Designing a minibinder for the tRNA-binding domain of a phenylalanine–tRNA ligase

A lone phenylalanine sits on a strand of the target site, among aliphatic side chains and several lysines. It belongs to the tRNA-binding domain of the phenylalanine–tRNA ligase beta subunit from Pseudomonas aeruginosa. The binder is a helical protein of 92 residues.

Target sequence: AGAFSGVVVGEVLSTEQHPDADKLRVCQVSNGSETFQVVCGAPNVRAGLKIPFAMIGAELPDDFKIKKAKLRGVESFGMLCSAKELQISEENAGLLELPADAPVGQDVR

Starting binder: SPADILMANVSPNPNLFLYAIMLMLTQAEEHARRAPGNRRIRRLARKLRRALEELFDAFEEGDERKMRRIARRVKRYADELDAEVAEFEAAQ

The two are predicted to dock like this:
């Protein structure tokens, strides 16, 4: 598996349609202490979901660093991840869904 | 590089792909800002930005073949921009 850091258990608190992108959702994601706006293109994102949340400063495999981003006018303060994007497995149909009892804020490794 | 990540990650679950686009847009704007009198860098940054927007439009259409075609053009413009930036910085 590839190396990554700065990825914690997050909880999606809400989602709404991106105003200028039909396939994107604007999400409010908790890391246990703060809530962040995150733009997500994955088909399974929904309120209540526990997922790997790569915060600003996270390093994903292949030296891909997560920075604040803006897409079609909406800022994103991190990335929600699939198993393939973390190189845990080849599964990439959607975000890696973590157990409902996963402890929000815990390092996913 | 972001361009290499973009080429490798054209897929239905697109978050790395989207973040690569966003990083390249940010980098292109920064290169142009750091070299305001360099018309070649500014023009390449504009071409790259336009291609990245077209790529996002192809993503919205769900047209993976078009996405891959445009991503190759994005890679060419990114490589040209990197070369011009390197030349500019060497002349500083």
């Amino acid at each position: 598996a590839g190396a990554f850091s700065g990825v914690v258990v997050g909880e999606v608190l809400s989602t709404e349609q991106h105003p200028d992108a039909d396939k994107l959702r604007v999400c409010q994601v908790s890391n246990g202490s703060e809530t962040f706006q995150v733009v997500c293109g994955a088909p399974n994102v929904r309120a209540g979901l526990k997922i790997p949340f790569a915060m600003i400063g996270a390093e994903l495999p292949d030296d891909f660093k997560i920075k604040k981003a803006k897409l079609r006018g909406v800022e994103s303060f991190g990335m929600l991840c699939s198993a393939k994007e973390l190189q845990i497995s080849e599964e990439n149909a959607g975000l890696l869904e973590l157990p409902a009892d996963a402890p929000v804020g815990q390092d996913v490794r | 590089s972001p361009a290499d990540i973009l080429m490798a990650n054209v897929s239905p679950n697109p978050n790395l792909f989207l973040y690569a686009i966003m990083l390249m847009l940010t980098q292109a704007e920064e290169h142009a800002r750091r070299a305001p009198g360099n018309r070649r860098i500014r023009r390449l940054a504009r071409k790259l930005r336009r291609a990245l927007e077209e790529l996002f439009d192809a993503f919205e259409e769900g047209d993976e073949r078009k996405m891959r075609r445009i991503a190759r053009r994005v890679k060419r413009y990114a490589d040209e921009l990197d070369a011009e930036v390197a030349e500019f910085e060497a002349a500083q």

All structures and changes in binding described here are predicted rather than measured.

At the start, the binder's second helix lies across target Phe64 and Met79, while its third meets target Lys23, Leu24 and Arg72. Every swap is made in the binder, and each variant is compared with the parent sequence, the best design so far.

1. Would you expect Asn13 to Tyr, Pro14 to Asp and Phe56 to Leu to destabilise the complex? No, its predicted stability stays about the same. In the loop before the second helix, Tyr13 gives up a hydrogen bond to target Asn92. Asp14 supplies one instead, but brings its negative charge near target Glu85. The smaller Leu56 keeps target Leu71 and Arg72 while losing Ala21 and Leu24. The parent sequence stays.

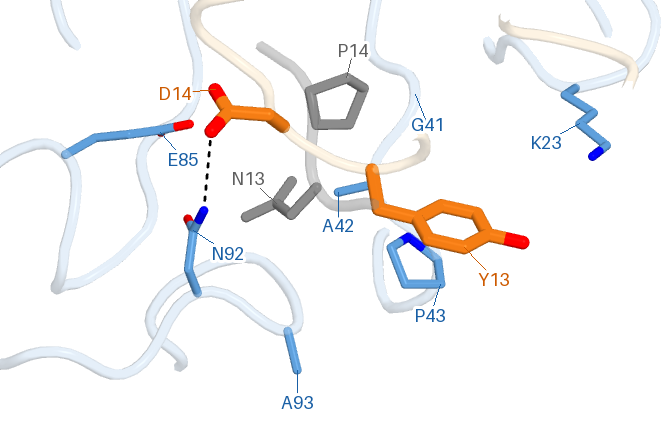
Asn13 to Tyr and Pro14 to Asp near target Gly41, Glu85 and Asn92, with old side chains gray, new ones orange and target residues blue. Each close-up shows one of several predicted models, with close polar atoms joined by dashes; the text goes by what most predictions agree on, which may be fewer bonds.

2. Should you expect Asn15 to Gln, Ala20 to Ile and Glu53 to Arg to boost binding? No, expect little change. Early in the second helix, the longer Gln15 still hydrogen-bonds to the target backbone, at Gly41 and Ala42 rather than Gly41 and Leu80. Ile20 rests on target Phe64 as alanine does. Reversing the charge at binder position 53 removes a salt bridge to target Arg72. None of the swaps is kept.

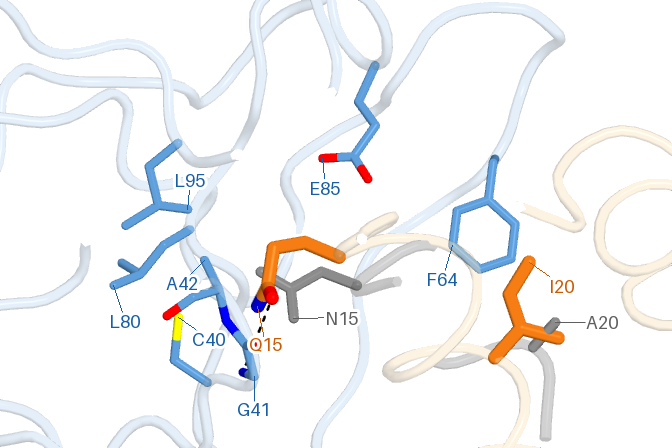
Asn15 to Gln and Ala20 to Ile, with target Gly41, Ala42, Phe64 and Leu80.

3. Is binding gained or reduced with Tyr19 to Ile, Asp57 to Trp and Phe59 to Glu? Reduced, in the prediction, so the parent sequence stands. From the second helix, Tyr19 lies against target Phe64, Ala69, Gly78 and Met79 and hydrogen-bonds to Ser76, whereas Ile19 reaches only Met79. Trp57 forfeits a salt bridge to target Arg72, though Glu59 forms one with target Lys23. An underfilled pocket at binder position 19 is one plausible cause.

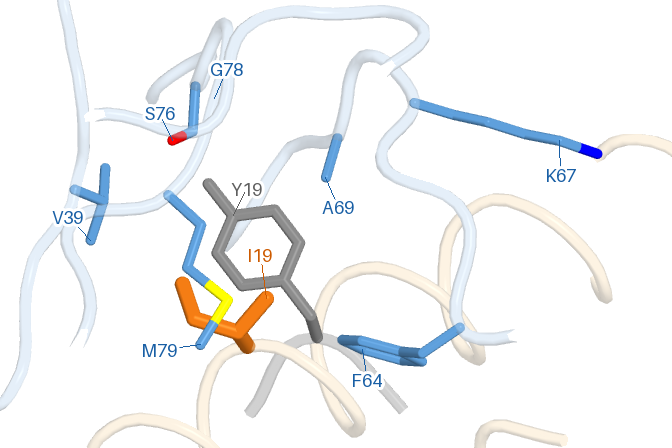
Tyr19 to Ile among target Phe64, Ala69, Ser76 and Met79.

4. You need a binder at least as good as the parent sequence. Does a variant with Asn15 to Phe, Phe59 to Glu and Gly62 to Asp clear that bar? Yes, it roughly matches it in predicted binding, without replacing it. Phe15 trades hydrogen bonds to the target backbone for packing along Gly41, Ala42 and Pro43. Glu59 and the loop residue Asp62 both pair with target Lys23, perhaps to little effect because water competes for such charges.

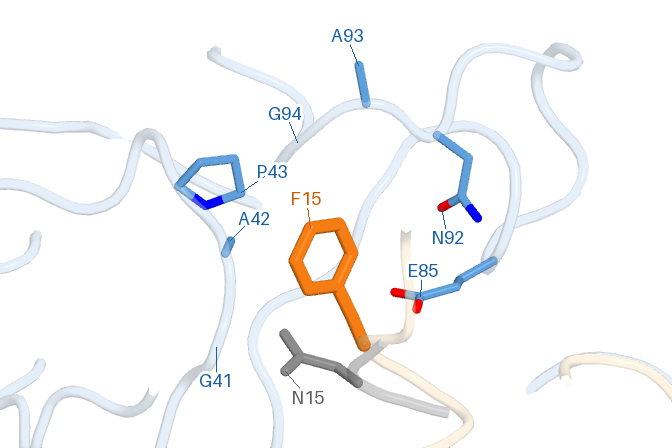
Asn15 to Phe beside target Gly41, Ala42, Pro43 and Glu85.

5. Would you expect Asn15 to Leu and Met22 to Asp to destabilise the complex? No, computed stability hardly moves, and the parent sequence remains. Leu15 replaces side-chain hydrogen bonds with nonpolar contact at target Ala42, Cys81 and Leu95. Further along the helix, the short Asp22 keeps target Ala69 but loses Lys70 and Leu71. Binder position 15 appears to accept quite different chemistries.

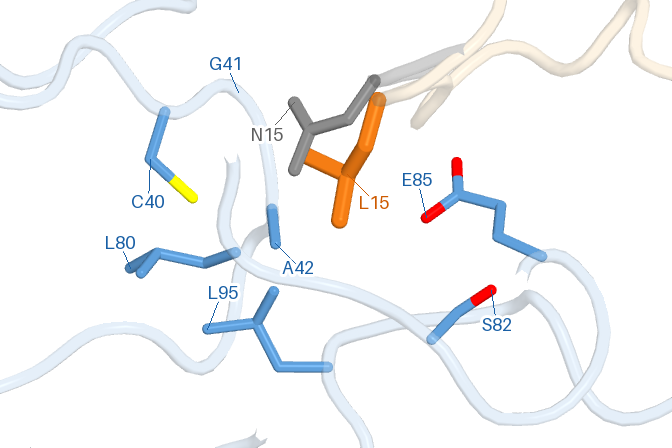
Asn15 to Leu near target Gly41, Ala42, Glu85 and Leu95.

6. Should you expect Tyr19 to Leu, Ala20 to Ile and Glu53 to Tyr to boost binding? No, expect about the same, so nothing carries forward. Leu19 loses the tyrosine's hydrogen bonds but touches both target Phe64 and Met79, and Ile20 also meets Phe64. Tyr53 leans on target Arg72 in place of a salt bridge. Keeping contact with target Phe64 may be why leucine fares better than isoleucine at position 19, although the accompanying swaps differ.

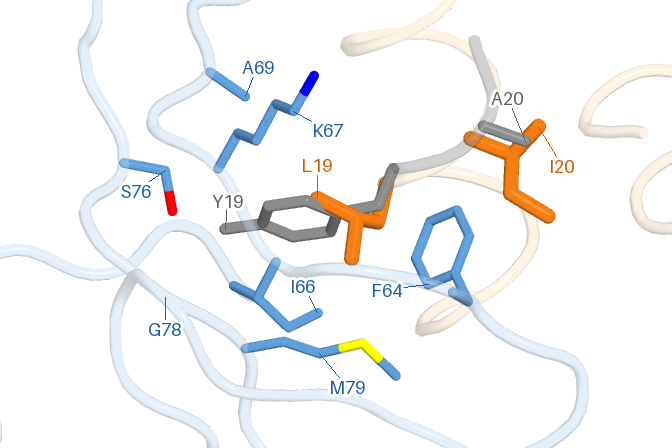
Tyr19 to Leu and Ala20 to Ile, with target Phe64, Ala69 and Met79.

7. Is binding gained or reduced with Asn13 to Pro, Phe59 to Gln and Glu60 to Trp? Gained, by a large predicted margin, and this becomes the parent sequence. Pro13 sits against target Glu85 instead of Asn92 and may stiffen the binder's loop. Gln59 has no lasting contact, while Trp60 takes over the phenylalanine's packing on target Lys23 and Leu24. Losing Glu60 also removes a negative charge near target Asp22. Any of these changes could contribute.

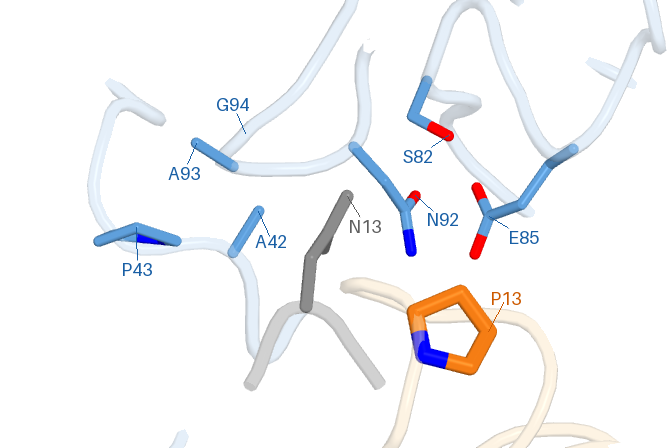
Asn13 to Pro near target Glu85, Asn92 and Gly94.

8. Does a variant with Pro12 to Gln, Pro13 to Asn and Gln59 to Phe at least match the parent sequence? Yes, it slightly surpasses it in predicted binding and takes its place. Where Pro12 only grazes target Asn92, Gln12 lies against target Lys84 and hydrogen-bonds to it, a possible source of the gain. Asn13 stays on target Glu85, and Phe59 finds no stable partner. Positions 13 and 59 are back to their starting residues, so neither Pro13 nor Gln59 seems essential.

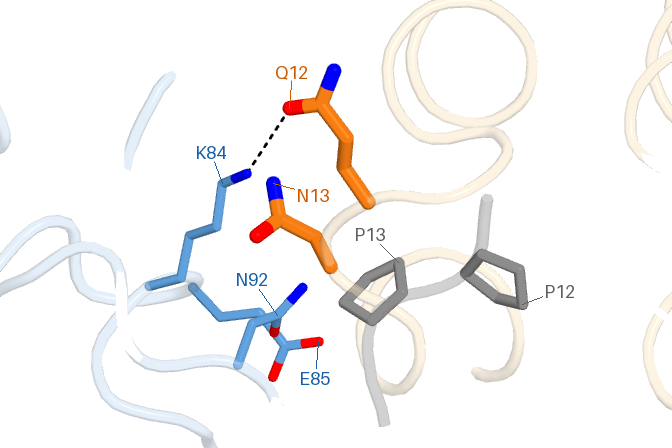
Pro12 to Gln and Pro13 to Asn beside target Lys84, Glu85 and Asn92.

9. Would you expect Asn15 to Gln and Trp60 to Glu to destabilise the complex? No, modelled stability is much the same, and the parent sequence holds. Gln15 loses a hydrogen bond to target Glu85 but reaches Ala42 and Leu95. Glu60 exchanges the tryptophan's packing for hydrogen bonds to the backbone of target Asp22 and Lys23. This cautions against crediting Trp60 alone for the gain in variant 7, which the contacts do not fully explain.

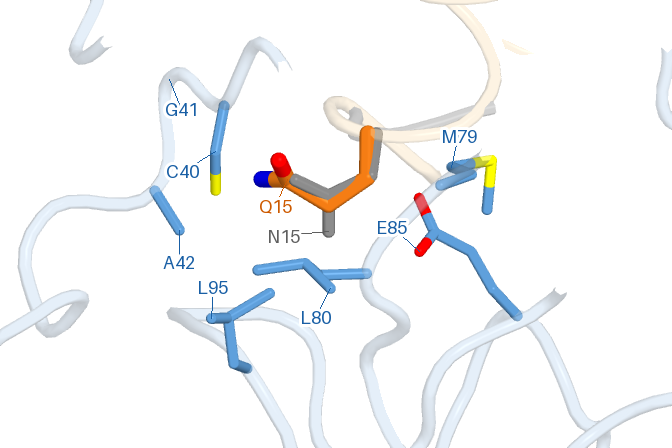
Asn15 to Gln among target Ala42, Met79, Glu85 and Leu95.

10. Should you expect Tyr19 to Phe and Trp60 to Met to boost binding? Yes, a boost is predicted, and both swaps enter the parent sequence. Phe19 keeps the ring's contacts with target Phe64, Ile66, Ala69, Gly78 and Met79 while shedding hydrogen bonds to the target backbone. Burying a hydroxyl means stripping away its water, a cost those bonds may not repay. The flexible Met60 covers target Lys23 and Leu24, and its backbone hydrogen-bonds to that lysine. Either swap could be responsible.

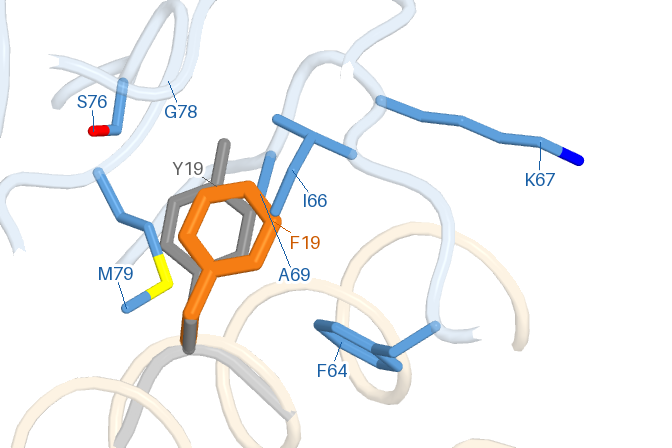
Tyr19 to Phe among target Phe64, Ile66, Ala69, Gly78 and Met79.

11. Is binding gained or reduced with Ile5 to Leu, Asn15 to Gln and Phe19 to Tyr? Predicted binding is reduced, and the variant is dropped. On the first helix, Leu5 touches target Phe64 as isoleucine does. Gln15 again gives up a hydrogen bond to target Glu85. Tyr19 bonds to the backbone of target Lys67 but loses Ala69 and Gly78. Since Gln15 also appears in neutral variants, the restored hydroxyl is a reasonable suspect, though it is not tested alone.

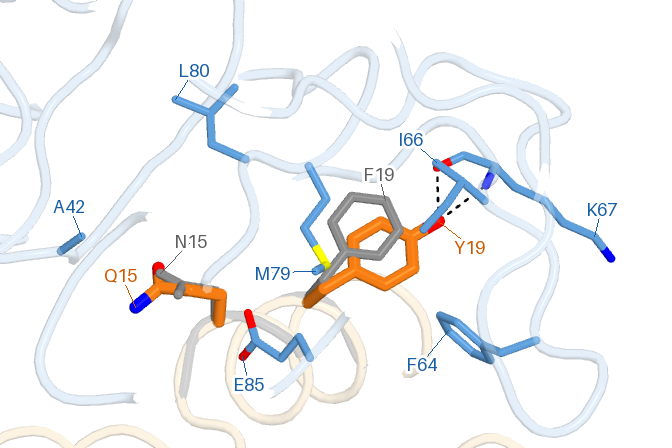
Phe19 to Tyr and Asn15 to Gln, with target Phe64, Lys67, Met79 and Glu85.

12. Does a variant with Phe19 to Trp, Met22 to His and Asp57 to Gln clear the bar set by the parent sequence? No, its predicted binding falls far short. The bulkier Trp19 reaches target Lys67 but loses Met79. His22 leaves target Val39 for Ala69 and Lys70 while keeping Leu71, and neutral Gln57 cannot maintain the salt bridge to target Arg72. Binder Gln12 also lets go of target Lys84. An oversized ring may shift the interface, but the other swaps could share the blame.

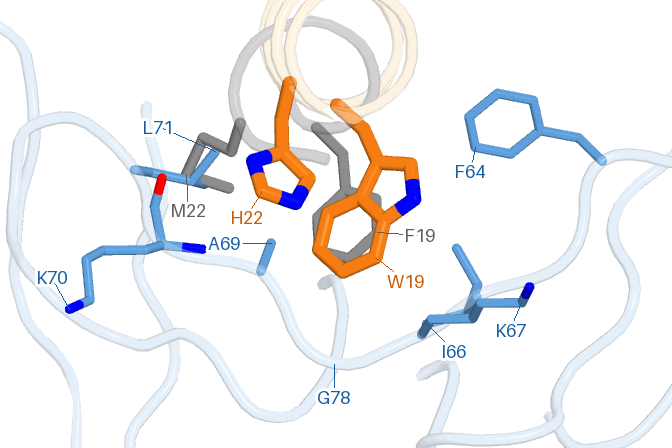
Phe19 to Trp and Met22 to His near target Phe64, Lys67, Ala69 and Lys70.

13. Would you expect Phe19 to Val and Glu53 to Tyr to destabilise the complex? Yes, the predicted loss is large, and neither is kept. Val19 still touches target Phe64 and Met79 but no longer reaches Ile66, Ala69 or Gly78. Tyr53 again replaces the salt bridge to target Arg72 with packing. Because that swap is tolerated in variant 6, the likelier cause is that the small valine leaves too much of the pocket empty.

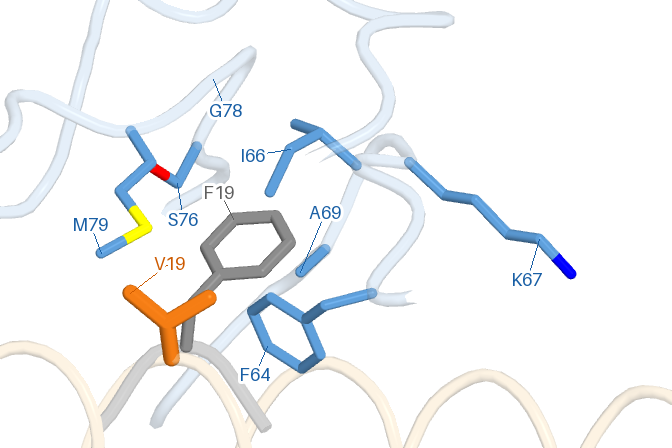
Phe19 to Val among target Phe64, Ile66, Ala69 and Met79.

14. Should you expect Asn15 to Val, Phe19 to Asn and Phe56 to Glu to boost binding? No, expect a steep decline, which leaves the parent sequence in place. The variant cannot be placed reliably on the target, so its new contacts are unknown. Valine lacks the amide that Asn15 offers target Glu85. Polar side chains also replace both the ring beside target Met79 and the ring against target Leu24 and Leu71, plausibly removing much of the hydrophobic interface.

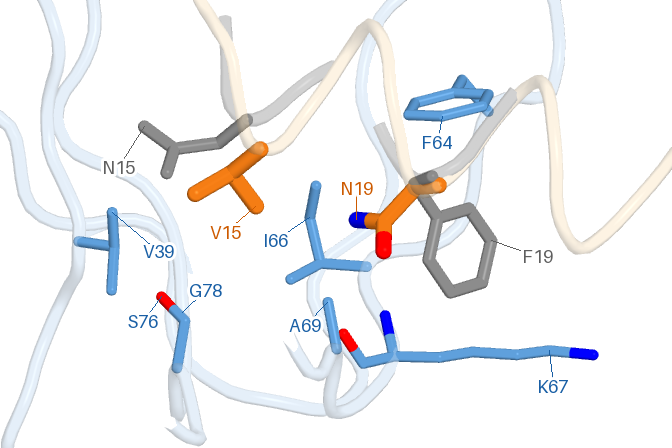
Phe19 to Asn and Asn15 to Val, with the old binder overlaid on the new pose, near target Val39, Phe64 and Ala69.

15. Is binding gained or reduced with Leu23 to Asn and Glu53 to Tyr? Greatly reduced, according to the prediction, so the variant is set aside. Leu23, a helical turn beyond Phe19, presses on target Phe64, whereas the polar Asn23 only brushes that region. Tyr53 rests on target Arg72 as before. Variant 6 points to the lost leucine as the main cause, although Tyr53 could cost more in this parent sequence.

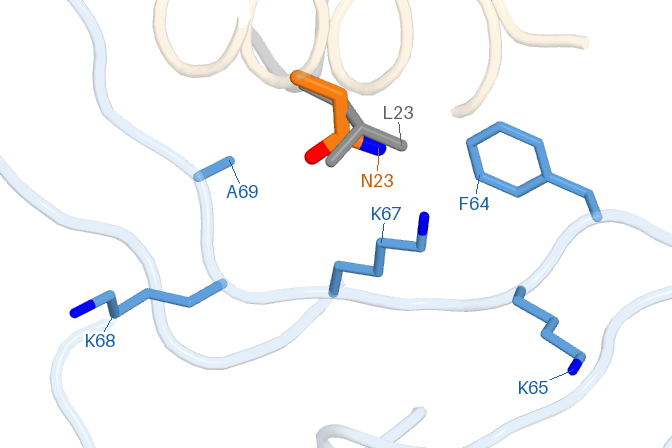
Leu23 to Asn beside target Phe64, Lys65, Lys67 and Ala69.

The best design overall is variant 10, which is predicted to bind far better than the start. It differs from the starting binder by Pro12 to Gln, Tyr19 to Phe and Glu60 to Met.

Final binder: SPADILMANVSQNPNLFLFAIMLMLTQAEEHARRAPGNRRIRRLARKLRRALEELFDAFMEGDERKMRRIARRVKRYADELDAEVAEFEAAQ

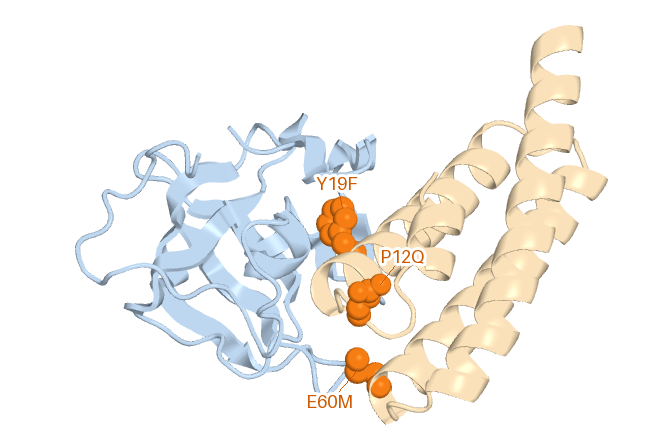
The final complex, with the target pale blue, the binder pale orange and side chains that differ from the start as orange spheres.

The predictions favor a nonpolar face around target Phe64, supplied by binder Pro2, Ile5, Leu16, Phe19, Ala20 and Leu23. Phenylalanine appears to suit position 19 best, filling the space between target Phe64, Ile66, Ala69 and Met79 without burying a hydroxyl. On the third helix, the favored design sets Phe56 against target Leu24 and Leu71, and Met60 against target Lys23 and Leu24.

Around this core, it pairs binder Glu53 and Asp57 with target Arg72, and binder Gln12 with target Lys84. Binder positions 15 and 59 seem permissive, and extra acids facing target Lys23 bring no evident benefit. Although the swaps come in groups, the predictions argue against small, beta-branched or oversized side chains at binder position 19, against a polar replacement for Leu23, and against making positions 19 and 56 polar together.